# Side-chain swaps in an antibody Fv against a DUF86 protein

The target is a DUF86 domain-containing protein from Cytophagales: MTAYTQQLEEFIQDVLITIHANIRDLEEKKSFADPEEHDYIDGRLFSYIEMMAVLRASARDAGIDPAAIGL

The starting Fv, numbered sequentially along each chain: VH: QVQLVQSGAEVKKPGASVKVSCKASGYNFAIFAYNWVRQATGQGLEWMGGMDLAEGETGYAQKFQGRVTMTTNTAISTAYMELSSLRSEDTAVYYCVRLMIYYLDGLWRAFLHPWGQGTLVTVSS VL: QSVLTQPPSASGTPGQRVTISCSGSSSNIGRSSVSWYQQLPGTAPKLLIYSNKLRLSGVPDRFSGSKSGTSASLAIGGLQSEDEADYYCAAPDDSNPLETVFGGGTRLTVL

Predicted starting complex, target first:
């Protein structure tokens, strides 16, 4: 495994950790948010779900099993 | 505005086929998953099949295997469901709906939003 | 026959609290989220609750959802006449995430 390949794997894992943390934070915040904030939180959460779908499609196109990397 | 708009009501004879269209607007159609769900008068919701356009996967309920085909035309953001060899018991309202899926903290999260308005298919002799 | 079990009917008077149960298994509710749908007469179902307890924007806070083990519950407080509808629970199938498993539906009557 090359140093470049290892750097890419670490980069992807860092990105996914951040995305998952943001989704978790949005779900938690919605449990306590005022109703007037619900449109904003839903908009953000749905955008992250769309991003996860893009990442899954890209992984499969690259011959990577999405489940193997937490997609 | 995110929405799914379906083709109009159809009246068919037994043995015929029907093809229902479902046009998406307000979002990127090709990266999501979709369900087709039907409901006979006075009955519950019945899953017919699903499509994951991002992964290129399609699956049908066993009950409809061999009679249903689900396709898309991504250039016009439209999904199709075709049901063949129609019988009177296929009389129902047919819905297309976007399936939102994500994984978090060891659990799959999934929900159906938005729903199409429904397409009544009546099969009568 | 539905995989998720709901009572076929429920009723209450205006102002009361009504609870609708949804019983599943480890292959659906036990390993995944529950969503709830309201279907008014002659209309398509509409999402009320997603991810067990999150209300969709525009849904009144008198609607609440919960999940415990392989069961889920929808509660409607401060019951109003416009709440008269059919209610469905749903969850994804553990082995096929494209498959949605539905409850049989509960007809809520406001007396």
């Amino acid at each position: 495994m090359t140093a470049y390949t290892q750097q890419l794997e670490e980069f992807i894992q860092d990105v996914l950790i951040t995305i998952h943390a943001n989704i978790r934070d949005l779900e938690e915040k919605k449990s306590f948010a005022d109703p007037e904030e619900h449109d904003y939180i839903d908009g953000r959460l749905f955008s992250y779900i769309e991003m996860m779908a893009v990442l899954r499609a890209s992984a499969r196109d690259a011959g990577i099993d999405p489940a193997a990397i937490g997609l | 505005q995110v929405q799914l708009v379906q083709s109009g009501a159809e009246v068919k004879k037994p043995g015929a086929s029907v093809k229902v269209s479902c046009k998406a607007s307000g979002y990127n159609f090709a990266i999501f998953a979709y369900n087709w769900v039907r409901q006979a008068t006075g009955q519950g919701l019945e899953w017919m099949g699903g499509m994951d356009l991002a992964e290129g996967e399609t699956g049908y309920a066993q009950k409809f295997q061999g009679r249903v085909t689900m396709t898309t035309n991504t250039a016009i953001s439209t999904a199709y469901m075709e049901l063949s060899s129609l019988r009177s018991e296929d009389t129902a309202v047919y819905y297309c709906v976007r399936l939102m899926i994500y994984y978090l903290d060891g659990l799959w999260r999934a929900f159906l939003h938005p729903w199409g308005q429904g397409t009544l298919v009546t099969v009568s002799s | 026959q539905s995989v998720l079990t709901q009572p076929p009917s429920a009723s209450g008077t205006p102002g009361q609290r009504v609870t609708i149960s949804c019983s599943g298994s480890s292959s659906n509710i036990g390993r995944s989220s529950v969503s709830w749908y309201q279907q008014l007469p002659g209309t398509a179902p509409k999402l009320l609750i997603y991810s067990n307890k999150l209300r969709l924007s525009g849904v009144p806070d008198r609607f609440s959802g919960s999940k415990s083990g392989t069961s889920a519950s929808l509660a409607i407080g401060g019951l109003q006449s416009e709440d008269e509808a059919d209610y469905y629970c749903a969850a994804p199938d553990d082995s096929n995430p494209l498959e949605t498993v539905f409850g049989g539906g509960t007809r809520l009557t406001v007396l």

All structures and outcomes here are computed predictions, untested by experiment.

## Heavy L104H + F111D

With heavy L104H + F111D, the modelled interface deteriorates sharply. In the starting design, our first template, heavy L104 lies against target H20, I23 and R24, and heavy F111 against target F46 and I49. The mutant has no reliable placement. Putting polar groups into both greasy contacts probably costs too much, though we cannot divide the blame.

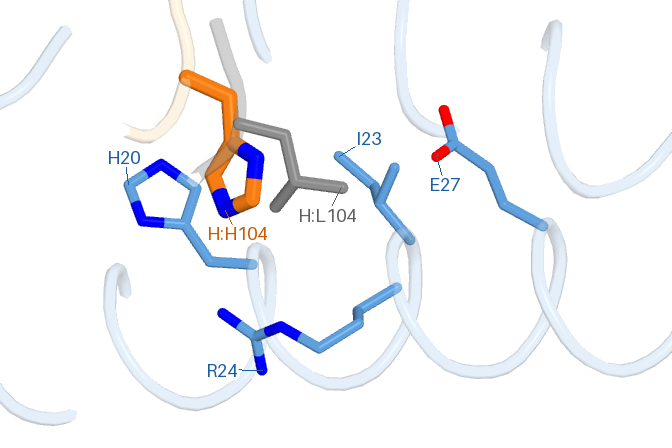
Heavy L104H, laid onto the template's pose near target H20, I23, R24 and E27, with the old side chain gray, the new one orange and the target blue. Here and below, any dashes link polar atoms that lie close in one sampled model; the text goes by what most predictions agree on, which may be fewer bonds.

## Light D93E

Light D93E scores level with the template. Neither acid makes lasting contact with the target from this CDR-L3 position, so we keep aspartate.

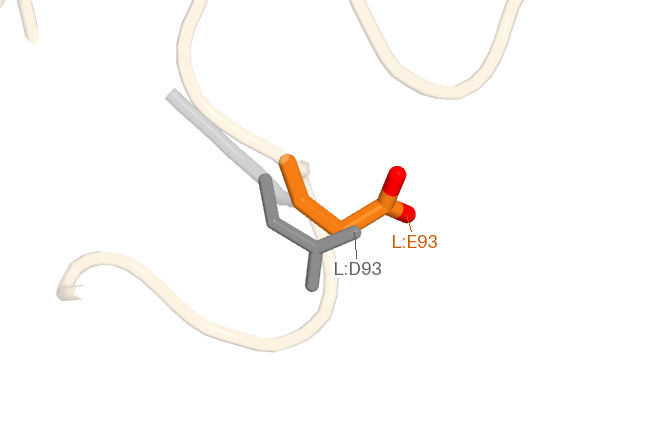
Light D93E, with no target residue close enough to draw.

## Heavy I101K + light R55Q

The predicted effect of heavy I101K + light R55Q is positive. Heavy I101 only grazes target I49, whereas the lysine makes a backbone hydrogen bond to target R56. Light Q55 preserves the backbone bond to target K30 and adds packing against target H38. Removing a positive charge near that lysine may help, but either swap could be responsible. Both enter the template.

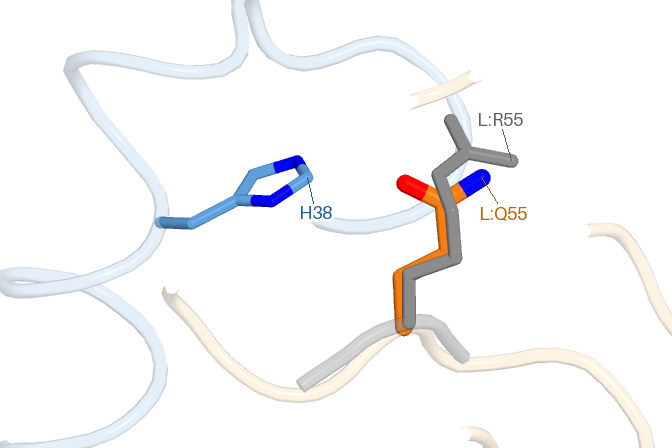
Light R55Q beside target H38.

## Heavy I31V

Heavy I31V improves the modelled interface. This CDR-H1 residue stays against target E50 but trades target A53 for V54, while heavy A54 loses touch with target A57. The shorter branch may sit more comfortably on the helix, although the contacts show no obvious gain. Valine is carried forward.

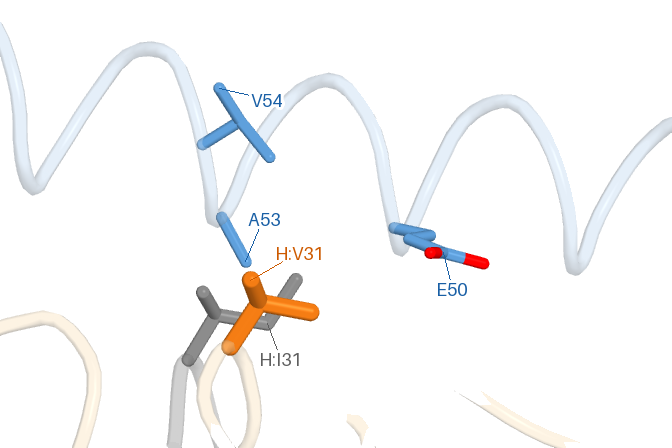
Heavy I31V with target E50, A53 and V54.

## Light L54H + S57N

Light L54H + S57N scores far below the template. In CDR-L2, histidine meets target E27 and K30 just as leucine does. Asparagine retains the serine's contacts with target H38, D39 and D42, even adding a bond to the D39 backbone. Heavy H113 slips off target F46, but the contacts hardly explain so large a drop, and both swaps are discarded.

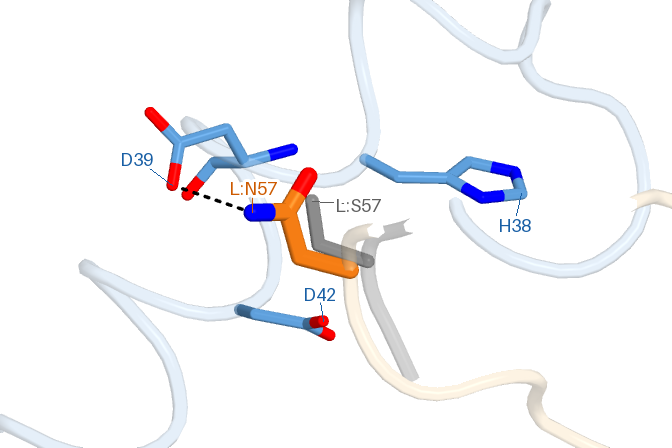
Light S57N with target H38, D39 and D42.

## Heavy D105W + W108G + light L56R

For heavy D105W + W108G + light L56R, the predicted effect is strongly negative. Gone are the heavy D105 salt bridge to target R24, the heavy W108 ring against target R56, and the light L56 hydrocarbon against target F46. The mutant finds no dependable binding position, and any of these losses could contribute.

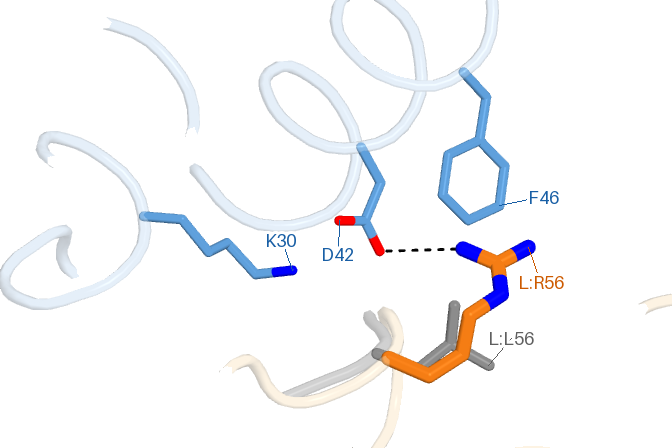
Light L56R with target K30, D42 and F46.

## Heavy Y103R + F111Y

The modelled interface deteriorates badly under heavy Y103R + F111Y. Both CDR-H3 positions keep their partners: target L71 for 103, and target F46 and I49 for 111. Heavy K101 now lies near the like-charged target R56. An extra cation in this loop, or a hydroxyl on the hydrophobic patch, might be costly, but the pair leaves the cause open.

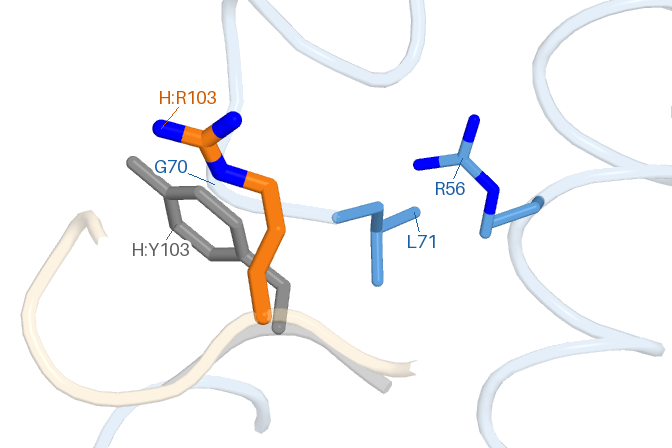
Heavy Y103R with target R56, G70 and L71.

## Light L56Y

Light L56Y leaves the prediction essentially unchanged. Tyrosine maintains the leucine's contact with target F46 and also reaches target D42. There seems to be room for a ring without any reward for it, so leucine stays.

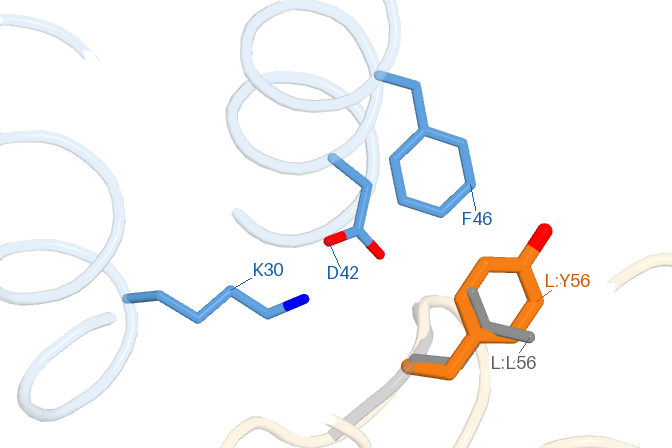
Light L56Y with target K30, D42 and F46.

## Heavy F111P

Heavy F111P scores below the template. Phenylalanine covers target F46 and I49, while proline holds on to neither and also constrains the backbone. This single swap suggests that the ring's hydrophobic packing matters, consistent with the earlier mutants carrying more polar residues here.

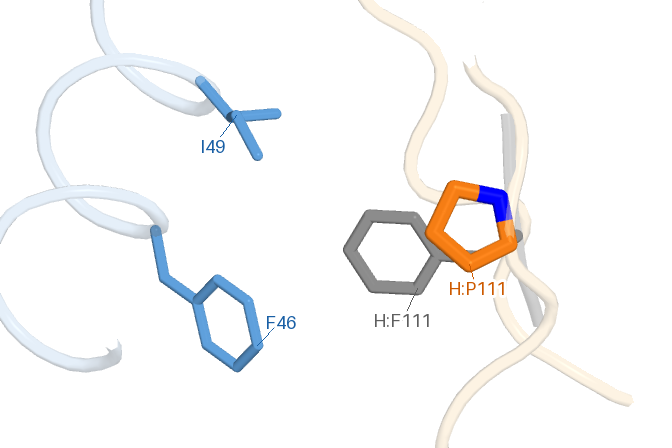
Heavy F111P with target F46 and I49.

## Light Y50R

Light Y50R has a large negative predicted effect. This framework tyrosine hydrogen-bonds to target K30 and D42 and rests on target L45. Arginine gives those up for a salt bridge to target E27 and contact with target F46, bringing its charge close to K30. Heavy M100 and H113 both lose target F46. Apparently one new ion pair cannot replace a residue that serves polar and nonpolar neighbours together.

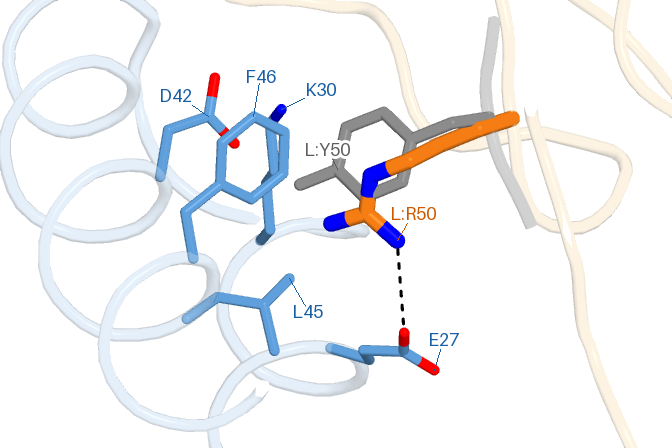
Light Y50R with target E27, K30, D42, L45 and F46.

## Heavy N28K

Heavy N28K scores about the same as the template and is left out. Asparagine brushes target E50, and lysine brushes target E50 and V54. The charges are complementary, but no salt bridge forms at this CDR-H1 fringe.

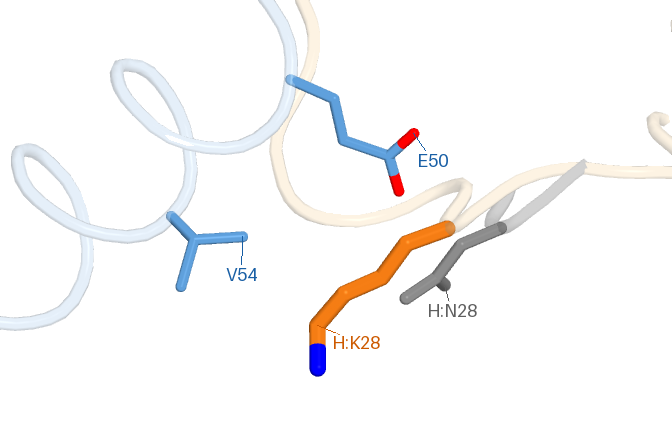
Heavy N28K near target E50 and V54.

## Heavy Y102I

With heavy Y102I, the modelled interface deteriorates. The CDR-H3 tyrosine spans target I23 and I49 and hydrogen-bonds to target E27, whereas isoleucine touches only target M52. Hydrophobicity alone seems insufficient where a longer side chain can link two helices and finish in a hydrogen bond.

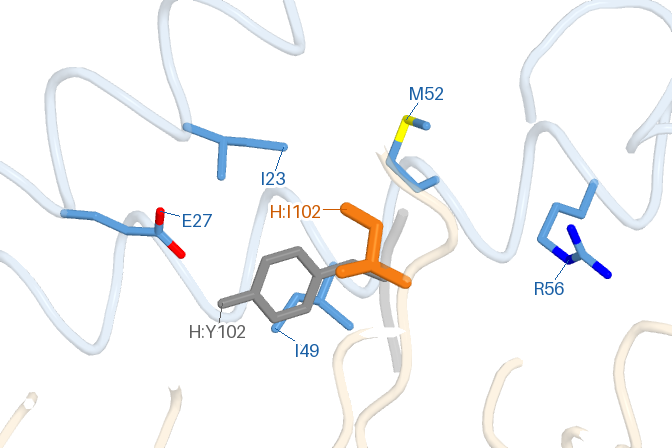
Heavy Y102I with target I23, E27, I49, M52 and R56.

## Heavy F32W

The predicted effect of heavy F32W is neutral. The larger CDR-H1 ring keeps target E50 and extends to target I49. That extra reach brings no evident benefit, and phenylalanine remains.

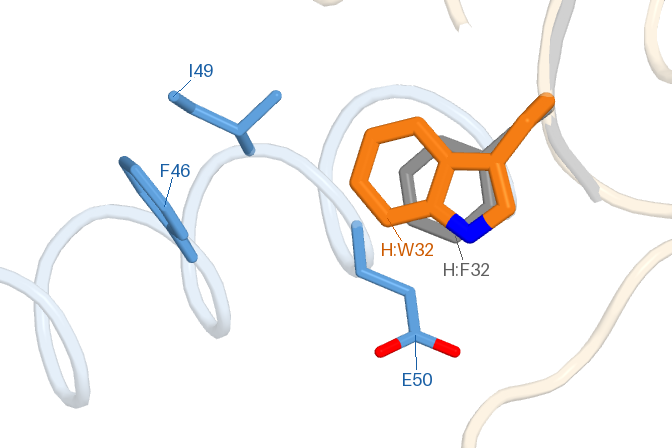
Heavy F32W with target F46, I49 and E50.

## Light E99Y

Light E99Y scores above the template and replaces it. Neither residue steadily touches the target from CDR-L3. Elsewhere, light Y50 gains packing on target D42, and heavy K101 approaches the like-charged target R56. The benefit may be indirect, perhaps through loop support, but the contacts do not establish that.

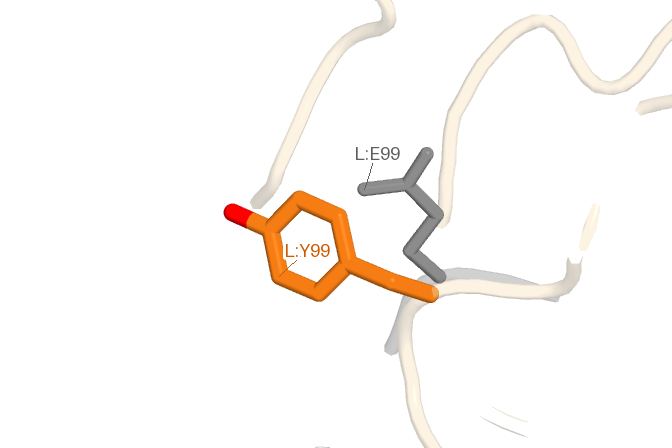
Light E99Y, with no target residue within drawing range.

## Light S57I

Light S57I makes the modelled interface deteriorate steeply. The backbone bond to target D42 survives, but the hydrogen bond to target D39 and packing on target H38 disappear. Light Y50 also stops packing on target D42. Since the asparagine mutant keeps its hydrogen bonds and still fares poorly, the serine's small size may matter alongside its polarity.

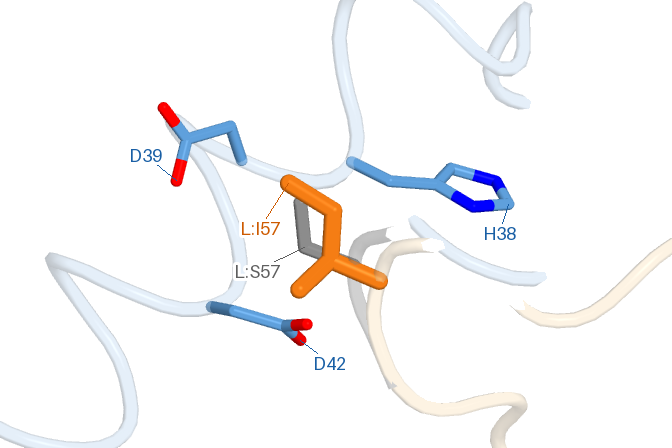
Light S57I with target H38, D39 and D42.

## Heavy W108Y + R109N + light S57R

Heavy W108Y + R109N + light S57R scores far below the template. The heavy swaps lose the packing on target R56 and the salt bridge to target E27, with nothing in return. Light R57 sheds the same contacts as isoleucine and forms no salt bridge, despite the acids nearby. With three sites disturbed, we cannot single one out.

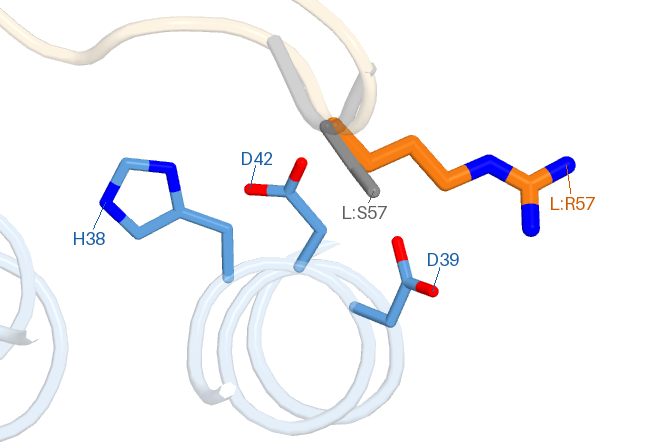
Light S57R with target H38, D39 and D42.

## Heavy G56R + L107I + H113Y

Heavy G56R + L107I + H113Y improves the modelled interface. In CDR-H2, arginine forms a salt bridge to target D61 where glycine offers no contact. Heavy Y113 settles against target F46, which the histidine only skims, while heavy 107 stays clear of the target with either residue. The ion pair and aromatic packing are both plausible contributors, though neither is isolated. All three swaps are kept.

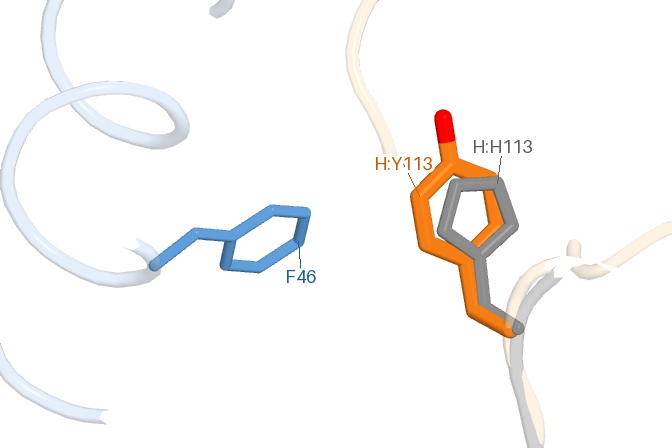
Heavy H113Y against target F46.

## The resulting design

The best design combines heavy I31V + G56R + I101K + L107I + H113Y with light R55Q + E99Y. It scores far above the start, and its interface is predicted with confidence.

Its sequences: VH: QVQLVQSGAEVKKPGASVKVSCKASGYNFAVFAYNWVRQATGQGLEWMGGMDLAERETGYAQKFQGRVTMTTNTAISTAYMELSSLRSEDTAVYYCVRLMKYYLDGIWRAFLYPWGQGTLVTVSS VL: QSVLTQPPSASGTPGQRVTISCSGSSSNIGRSSVSWYQQLPGTAPKLLIYSNKLQLSGVPDRFSGSKSGTSASLAIGGLQSEDEADYYCAAPDDSNPLYTVFGGGTRLTVL

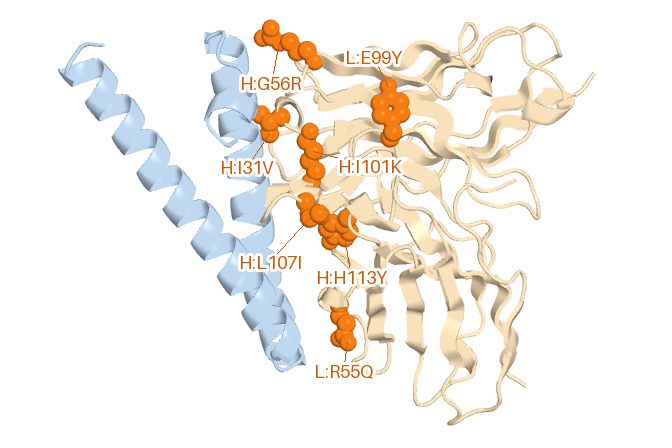
The final complex, with the target pale blue, the Fv pale orange and side chains that differ from the start as orange spheres.

## What this target wants

The predictions favor hydrophobic cover over target F46 and I49, supplied by heavy M100 and F111, with heavy Y113 and light L56 also on F46. They favor tyrosine at heavy 102 and light 50, where a ring packs and a hydroxyl can reach target E27, or K30 and D42. Light 57 does best as a small serine beside target H38, D39 and D42, and heavy 31 prefers valine to isoleucine.

Around this core, the best model pairs heavy D105 with target R24, heavy R109 with target E27, heavy E55 with target R56 and R60, and heavy R56 with target D61. Heavy L104 and W108 add packing on target H20 and R56, respectively. None of these is tested alone.

The predictions argue against removing the rings at heavy 102 and 111, putting arginine at light 50, or enlarging light 57. Bigger rings at heavy 32 and light 56 are tolerated but bring no predicted gain.